# Designing a minibinder for a Bradyrhizobium DUF6894 protein

The target is a DUF6894 domain-containing protein from Bradyrhizobium, or possibly one domain of it. Its site consists of one face of a helix, where charged and hydrophobic side chains mingle, and a neighbouring loop that emerges from a strand.

Target sequence: MTRYHFWIVDHDRALDAIGRPVGDRDQALVHAKRLAIDLAESGQEYLGKGYAVVVLDDAGIEIHRESIDTAEKSG

The starting design, a 74-residue minibinder: SRLYRLVVTAPAETARQRREAVERVRRALDLDPSVQVFARPEPGRVVLIFYLFAEEAERARAVRLPYPFRLEEN

Co-folded model of the target and the binder:
């Protein structure tokens, strides 16, 4: 069963794993967006550095990317 | 499985108090140490965010958390 994984990256360099693996692609996209917003709101550590949250499938292929600096708060 | 976002608001004014609030929630829910917390400090309080699978979310509904909280489906 395919599981999606999430990483904080600096362009193409993986910095750290984040979030919780999920099996549904739509859930993964929502999770990545929420993670980026929560990182942006948790302090200044990840802001202003061009970092993103990337979504990887089981083969390690990036299927989605959420910029932390431009993360939009959702309600 | 379905992912839930737990949002907890706890009184806290210092980094120590914020860490204590996190530990109290983790202990009440028996959370695995690998479950991350996102902390948003605010005047006099901290907003804590946890991402939970369904079984962990069921525990959050069943226990009496020491702080006001809400669960959101993500």
């Amino acid at each position: 069963m395919t599981r999606y994984h999430f990483w904080i990256v600096d362009h193409d360099r993986a910095l750290d794993a984040i979030g919780r693996p999920v099996g549904d692609r739509d859930q993964a996209l929502v999770h990545a967006k929420r993670l980026a917003i929560d990182l942006a709101e948790s302090g200044q550590e990840y802001l202003g550095k061009g970092y993103a949250v990337v979504v990887l499938d089981d083969a390690g292929i990036e299927i989605h990317r959420e910029s932390i600096d431009t993360a939009e708060k959702s309600g | 499985s379905r992912l839930y976002r737990l949002v907890v608001t706890a009184p806290a004014e210092t980094a120590r108090q914020r860490r204590e609030a996190v530990e109290r929630v983790r202990r009440a829910l028996d959370l695995d140490p690998s479950v991350q917390v996102f902390a948003r400090p605010e005047p006099g309080r901290v907003v804590l965010i946890f991402y939970l699978f369904a079984e962990e979310a069921e525990r959050a509904r069943a226990v009496r958390l020491p702080y006001p909280f809400r669960l959101e489906e993500n």

All structures and binding outcomes here are computational estimates, and none has been measured. Each variant is built on the current lead, the best design so far, and compared with it.

## The binder's sheet and the target's helix

What happens with S1H/R5F, which puts histidine at the binder's N terminus and phenylalanine in its first strand?

Result: The pair is predicted to be very harmful. In the starting design, binder S1 only grazes target Q27, while binder R5 forms a salt bridge with target D38 despite lying near the like charge of target R34. The variant cannot be placed reliably on the target. Phenylalanine cannot keep that bridge, a plausible cause, though the changes are not separated.

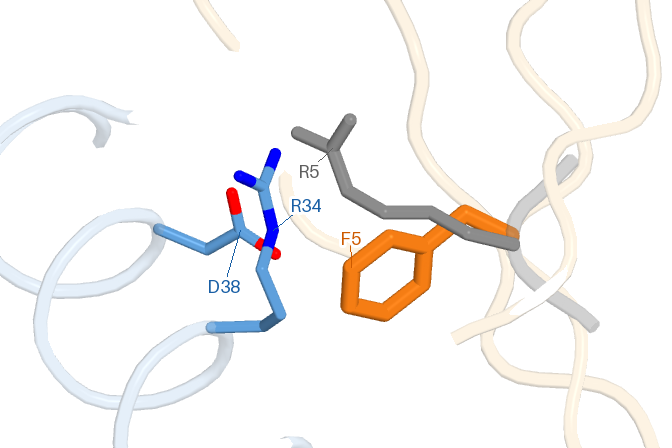
R5F is overlaid on the earlier pose near target R34 and D38, with the old side chain gray, the new one orange and target residues blue. Each close-up shows one of several predicted models, with close polar atoms joined by dashes; a bond that most other predictions lack is treated as absent in the text.

How does the design fare with F38L/N74L, a leucine in the second strand and another at the C terminus?

Result: The predicted effect is positive, and this variant becomes the current lead. Binder F38 lay against target I18, L35, D38 and L39, whereas the smaller leucine keeps only D38 and L39. Binder L74 rests against target R34, which asparagine hardly reached, perhaps because leucine suits the hydrocarbon stem of arginine. Elsewhere, binder R40 gains contact with target S42, binder Y51 loses contact with target R34, and binder L3 loses its backbone hydrogen bond to target Q27. Either leucine could account for the gain.

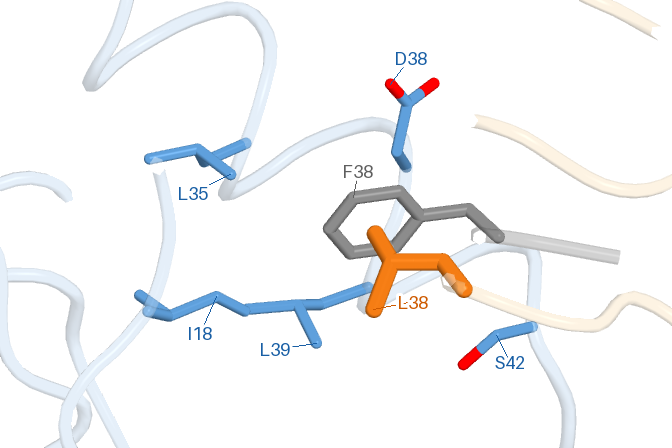
F38L is shown with target I18, L35, D38, L39 and S42.

What about R5D/A39N, which reverses a charge in the first strand and adds an amide to the second?

Result: It is predicted to impair binding severely. Binder D5 forms a salt bridge with target R34, but now sits near the like charge of target D38, the arginine's former partner. Binder N39 loses alanine's faint contact with target S42, and the hydrogen bonds from binder Q36 to the target backbone rearrange. Pairing with D38 may matter more than pairing with R34, although A39N could share the blame.

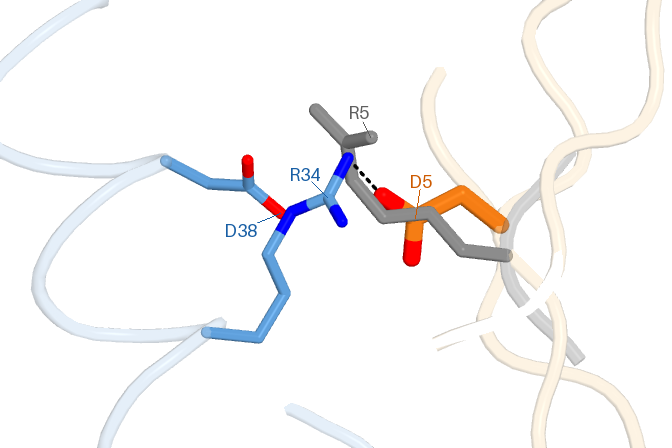
R5D is shown with target R34 and D38.

## The target's loop and the adjoining helix face

Suppose the binder's loops receive two tyrosines and a leucine, as V35Y/Q36L/F53Y. What follows?

Result: The predicted effect is strongly negative. In the current lead, the side chain of binder Q36 hydrogen-bonds to the backbone of target A17 and G19, while binder F53 leans on target R20 and binder V35 brushes it. No dependable complex emerges for the variant. Leucine cannot make those hydrogen bonds, and the tyrosines may crowd the target's loop.

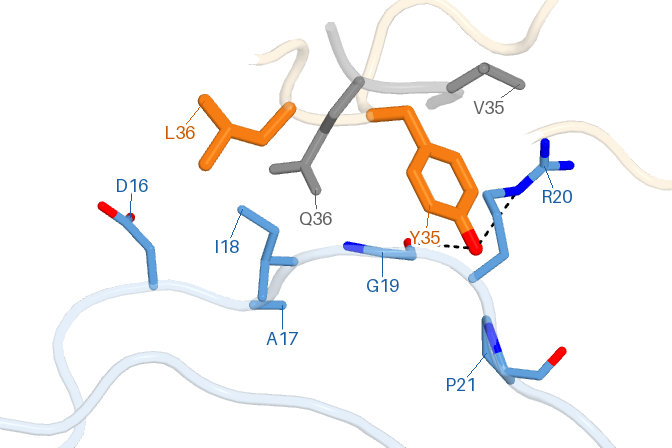
Q36L and V35Y appear beside the target stretch from D16 to P21.

And Q17R/L38F/I49Y, with arginine in the binder's first helix and aromatic rings in its second and third strands?

Result: This combination is predicted to be highly harmful. Binder Q17 has no lasting target contact, but binder L38 and I49 both lie against target D38. The variant's placement is uncertain. Since the starting design accommodates F38, the trouble may lie with Y49 or with two rings competing for space.

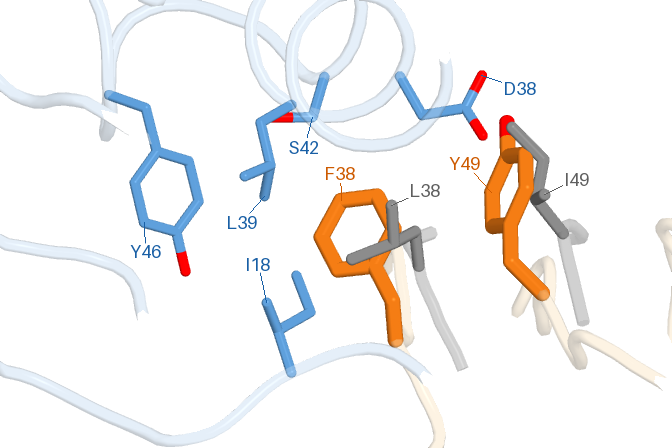
L38F and I49Y are drawn with target I18, D38, L39, S42 and Y46.

What do the glutamates of V35E/Y51E do, one in a loop and one in the third strand?

Result: They are predicted to impair binding greatly. Binder V35 only skims target R20, but binder Y51 sits against target H31 and L35, hydrogen-bonds to target D38 and uses its backbone to bond with R20. The variant finds no convincing position. Replacing the ring probably removes useful packing and brings a negative charge close to D38.

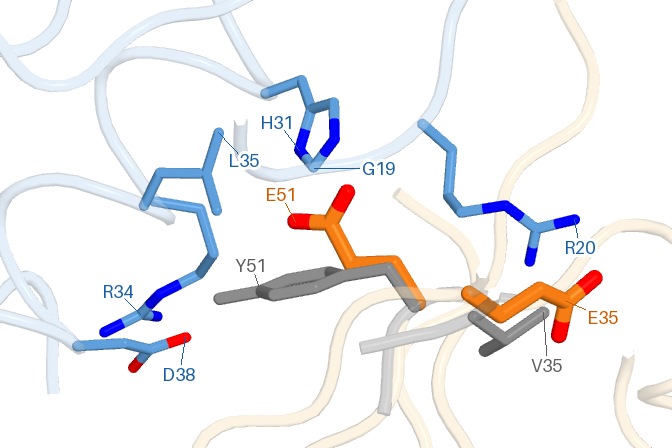
Y51E and V35E are overlaid on the earlier pose near target R20, H31, R34, L35 and D38.

How about R40E/F53R, which reverses a charge in the second strand and adds one to a loop?

Result: A large negative effect is predicted. Binder R40 touches target S42 and forms a salt bridge with target E41, while binder F53 covers target R20. The new contacts cannot be assigned, but both changes would bring like charges together, glutamate near E41 and arginine near R20.

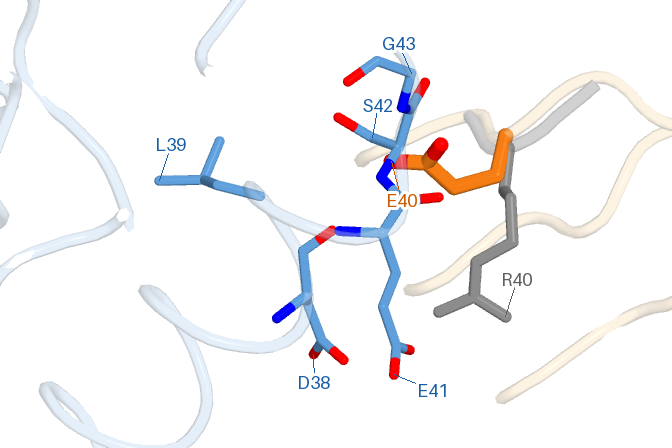
R40E is overlaid on the earlier pose near target D38, L39, E41 and S42.

What if two hydrophobic side chains shrink, as in V7A/F53L, in the first strand and a loop?

Result: The pair is predicted to be helpful, and both changes join the current lead. Binder L53 lies against target R20 as phenylalanine did, so this contact does not require a ring. Binder position 7 has no persistent target contact before or after. Target R34 gains a salt bridge with binder E72, along with packing and a hydrogen bond to its backbone from binder Y51, while binder R40 leaves target S42. The smaller side chains may let the binder settle differently against the helix.

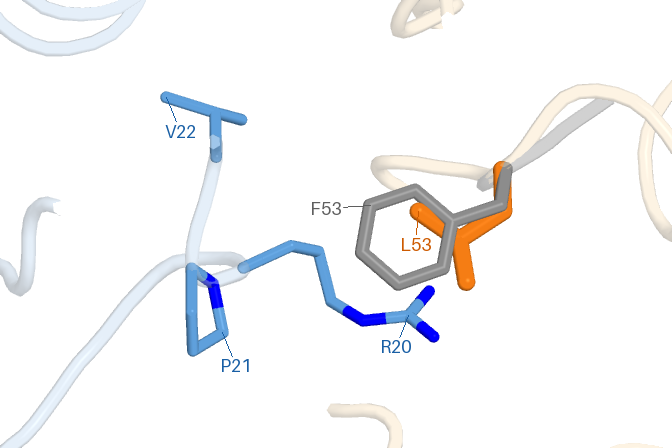
F53L is shown with target R20, P21 and V22.

## The rim and the centre of the interface

Where does A7V/E42K/L74N lead, restoring two starting residues and reversing a charge in the second strand?

Result: It is predicted to be very harmful. Of these binder positions, only L74 has a steady partner, target R34, and the variant yields no trustworthy arrangement. Losing leucine's packing may contribute. However, V7 and N74 both occur in the starting design, and the contacts do not explain so large a drop.

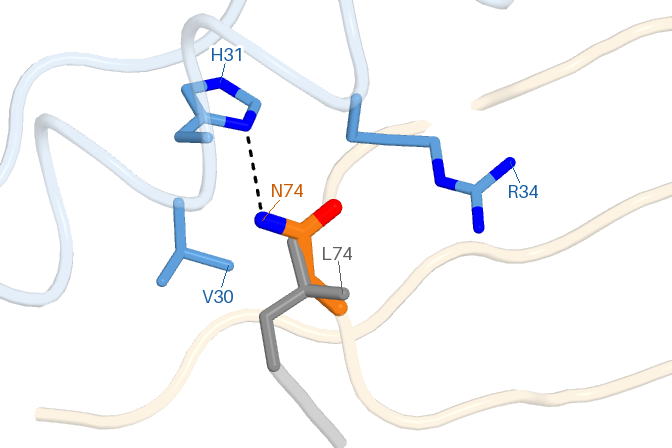
L74N is shown with target V30, H31 and R34.

What comes of Y51H/L52W, at adjacent positions in the third strand?

Result: These changes are predicted to impair binding sharply. Binder Y51 now spans target H31, R34 and L35, while binder L52 scarcely meets target R20. How the variant would sit is unresolved. The smaller, more polar histidine may fill tyrosine's place poorly, and tryptophan's bulk could also disturb the strand.

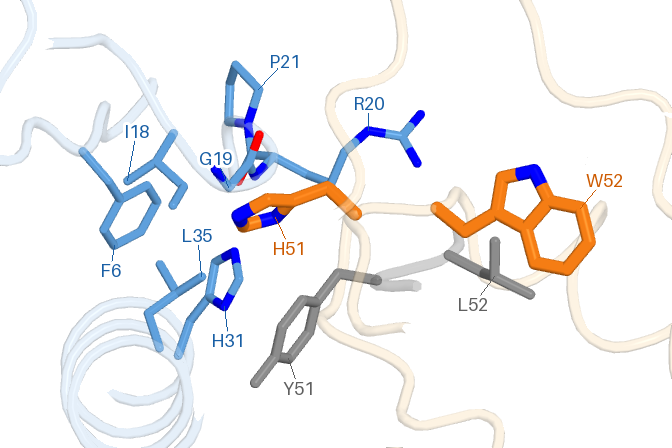
Y51H and L52W are overlaid on the earlier pose near target I18, G19, R20, P21, H31 and L35.

What is the effect of V22E/F50A, which adds a charge to the binder's first helix and removes a ring from its third strand?

Result: It is predicted to improve binding, making this the current lead. Neither position touches the target consistently, before or after. Binder L74 shifts from target R34 to H31, but the contacts offer no clear explanation for the gain.

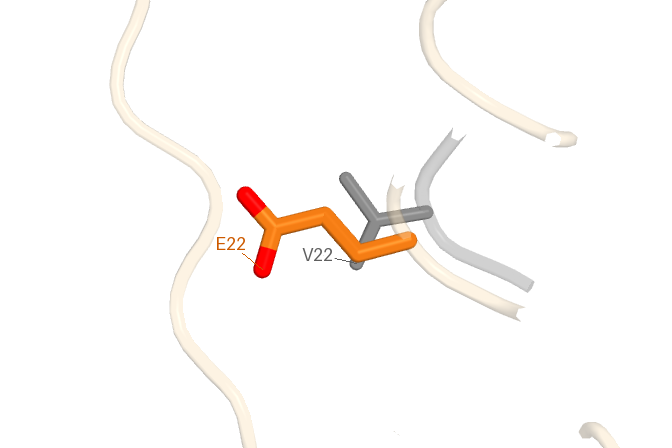
V22E is shown on the binder, with no target residue near enough to draw.

How does Y51V/L53R compare, with valine in the third strand and arginine in the following loop?

Result: The predicted effect is strongly negative. The changes remove the binder ring lying across target H31, R34 and L35 and the leucine beside target R20, leaving no reliable model of the complex. Valine is probably too short to cover that surface, and arginine may repel R20.

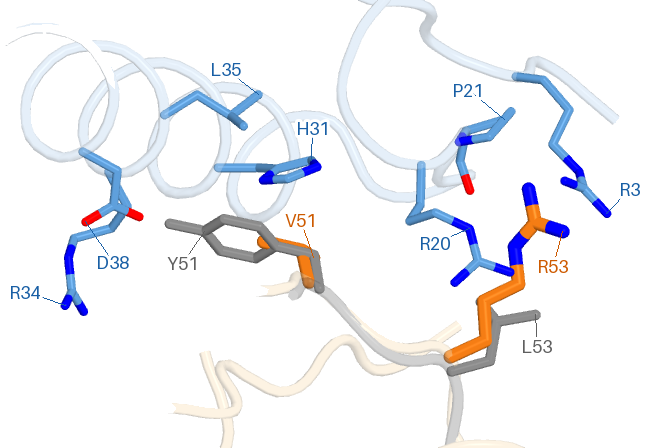
Y51V and L53R are overlaid on the earlier pose near target R20, H31, R34, L35 and D38.

## Around target R20

What happens when E13S/L53T puts small hydroxyl-bearing residues into two binder loops?

Result: The pair is predicted to be harmless but brings no clear gain, so the current lead stays. Binder position 13 has no regular target contact in either form, and binder T53 only brushes target R20, where leucine rested. Close packing at position 53 therefore seems dispensable.

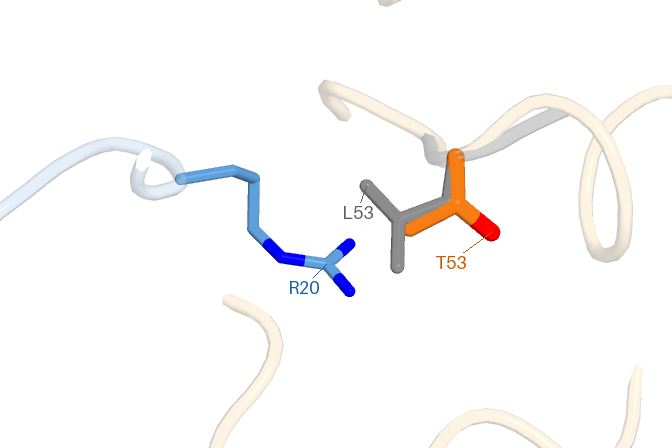
L53T is shown beside target R20.

And if Q36A/E56D shortens side chains in a loop and the second helix?

Result: This is predicted to be severely harmful. Binder Q36 contacts target I18 and hydrogen-bonds to the backbone of target A17 and G19, and binder E56 forms a salt bridge with target R20. The variant has no well-defined placement. Alanine gives up glutamine's reach and its amide, while aspartate keeps the charge but may fall short of R20.

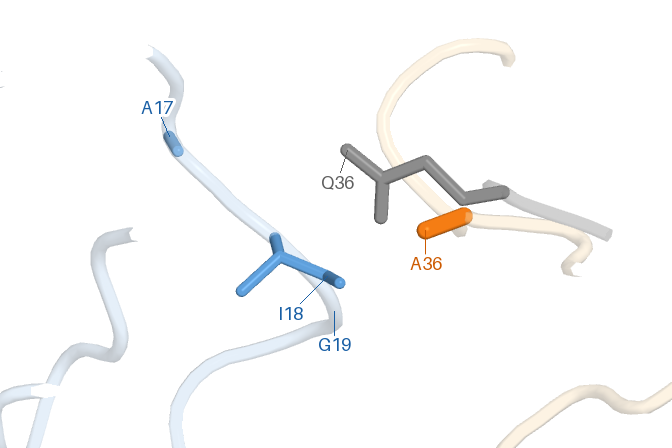
Q36A is shown with target A17, I18 and G19.

What should we expect from Y51F/A54D/A60L, which removes a hydroxyl in the third strand and replaces two alanines in the second helix?

Result: The predicted effect is positive, and all three changes pass into the current lead. Binder F51 loses tyrosine's hydrogen bonds to target D38 and the backbone of R34. It keeps the packing against target H31, R34 and L35 and the backbone bond to target R20, and now also lies against R20.

Binder S34 and V35 settle against target P21 and R20 respectively, and the backbone of binder S1 bonds to target Q27. Meanwhile, binder Q36 loses its side-chain hydrogen bonds and binder L74 leaves target H31. The ring at position 51 appears to matter more than the hydroxyl. Binder D54 and L60 make no sustained target contact, but may contribute indirectly.

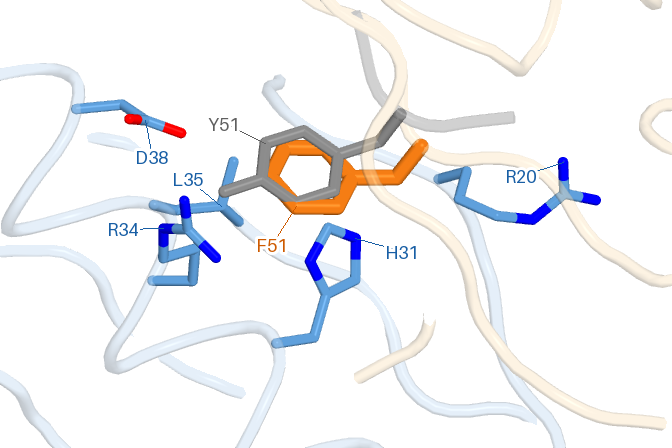
Y51F is shown with target R20, H31, R34, L35 and D38.

## Around target R34 and D38

What does R5M/I49H do, placing methionine in the first strand and histidine in the third?

Result: It is predicted to impair binding greatly. Both original binder residues meet target D38, R5 through a salt bridge and I49 through packing, and the variant cannot be positioned with confidence. Methionine might preserve arginine's packing against target R34, but lacks its charge, and histidine may fit poorly in isoleucine's place.

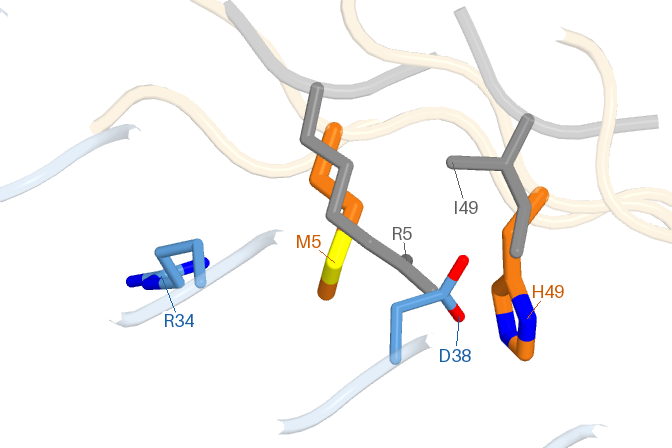
R5M and I49H are shown with target R34 and D38.

How does E72R/L74F fare, with a charge reversal in the fourth strand and a ring at the C terminus?

Result: The predicted effect is large and negative. Binder E72 forms a salt bridge with target R34, and binder L74 again rests against that residue. No credible bound arrangement is found for the variant. Arginine would be expected to repel R34, and phenylalanine may add crowding.

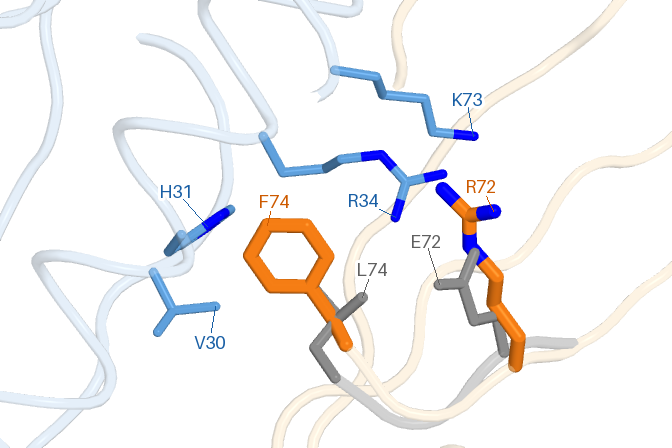
L74F and E72R are overlaid on the earlier pose near target V30, H31, R34 and K73.

## The whole interface

The best design overall carries V7A/V22E/F38L/F50A/Y51F/F53L/A54D/A60L/N74L. It is predicted to bind far better than the starting design, and its interface is modelled with confidence.

Final sequence: SRLYRLAVTAPAETARQRREAEERVRRALDLDPSVQVLARPEPGRVVLIAFLLDEEAERLRAVRLPYPFRLEEL

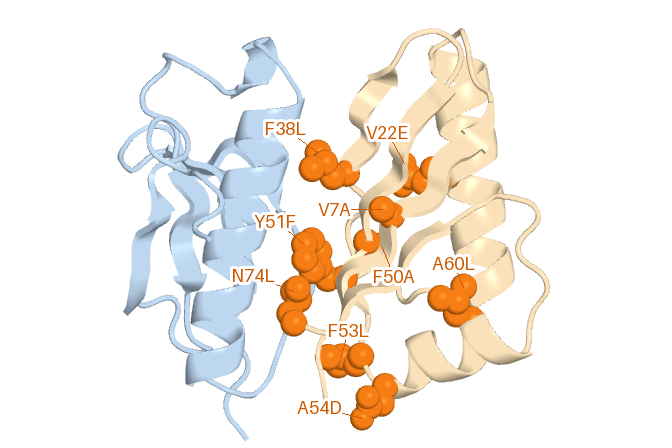
The final complex has the target in pale blue and the binder in pale orange, with side chains that differ from the start as orange spheres.

So what does this target want from a binder? Every variant combines changes, so preferences at single positions are inferences. At the centre, the predictions favor phenylalanine or tyrosine at binder position 51, lying across target H31, R34 and L35. Beside it, they favor the medium-sized aliphatic side chains of binder L38 and I49 against target D38, and binder L74 against target R34.

Around this packing, the predictions favor complementary charges: binder R5 with target D38, binder R40 with target D38 and E41, binder E56 with target R20, and binder E72 with target R34. Along the target's loop, they favor keeping glutamine at binder position 36, while position 53 accepts leucine or threonine.

The changes to avoid, judging from the variants predicted to fare poorly, are removing or reversing those binder charges, shortening Q36 and E56 together, placing arginine opposite target R20, putting a ring at binder position 49, and replacing the ring at binder position 51 with a small or charged side chain.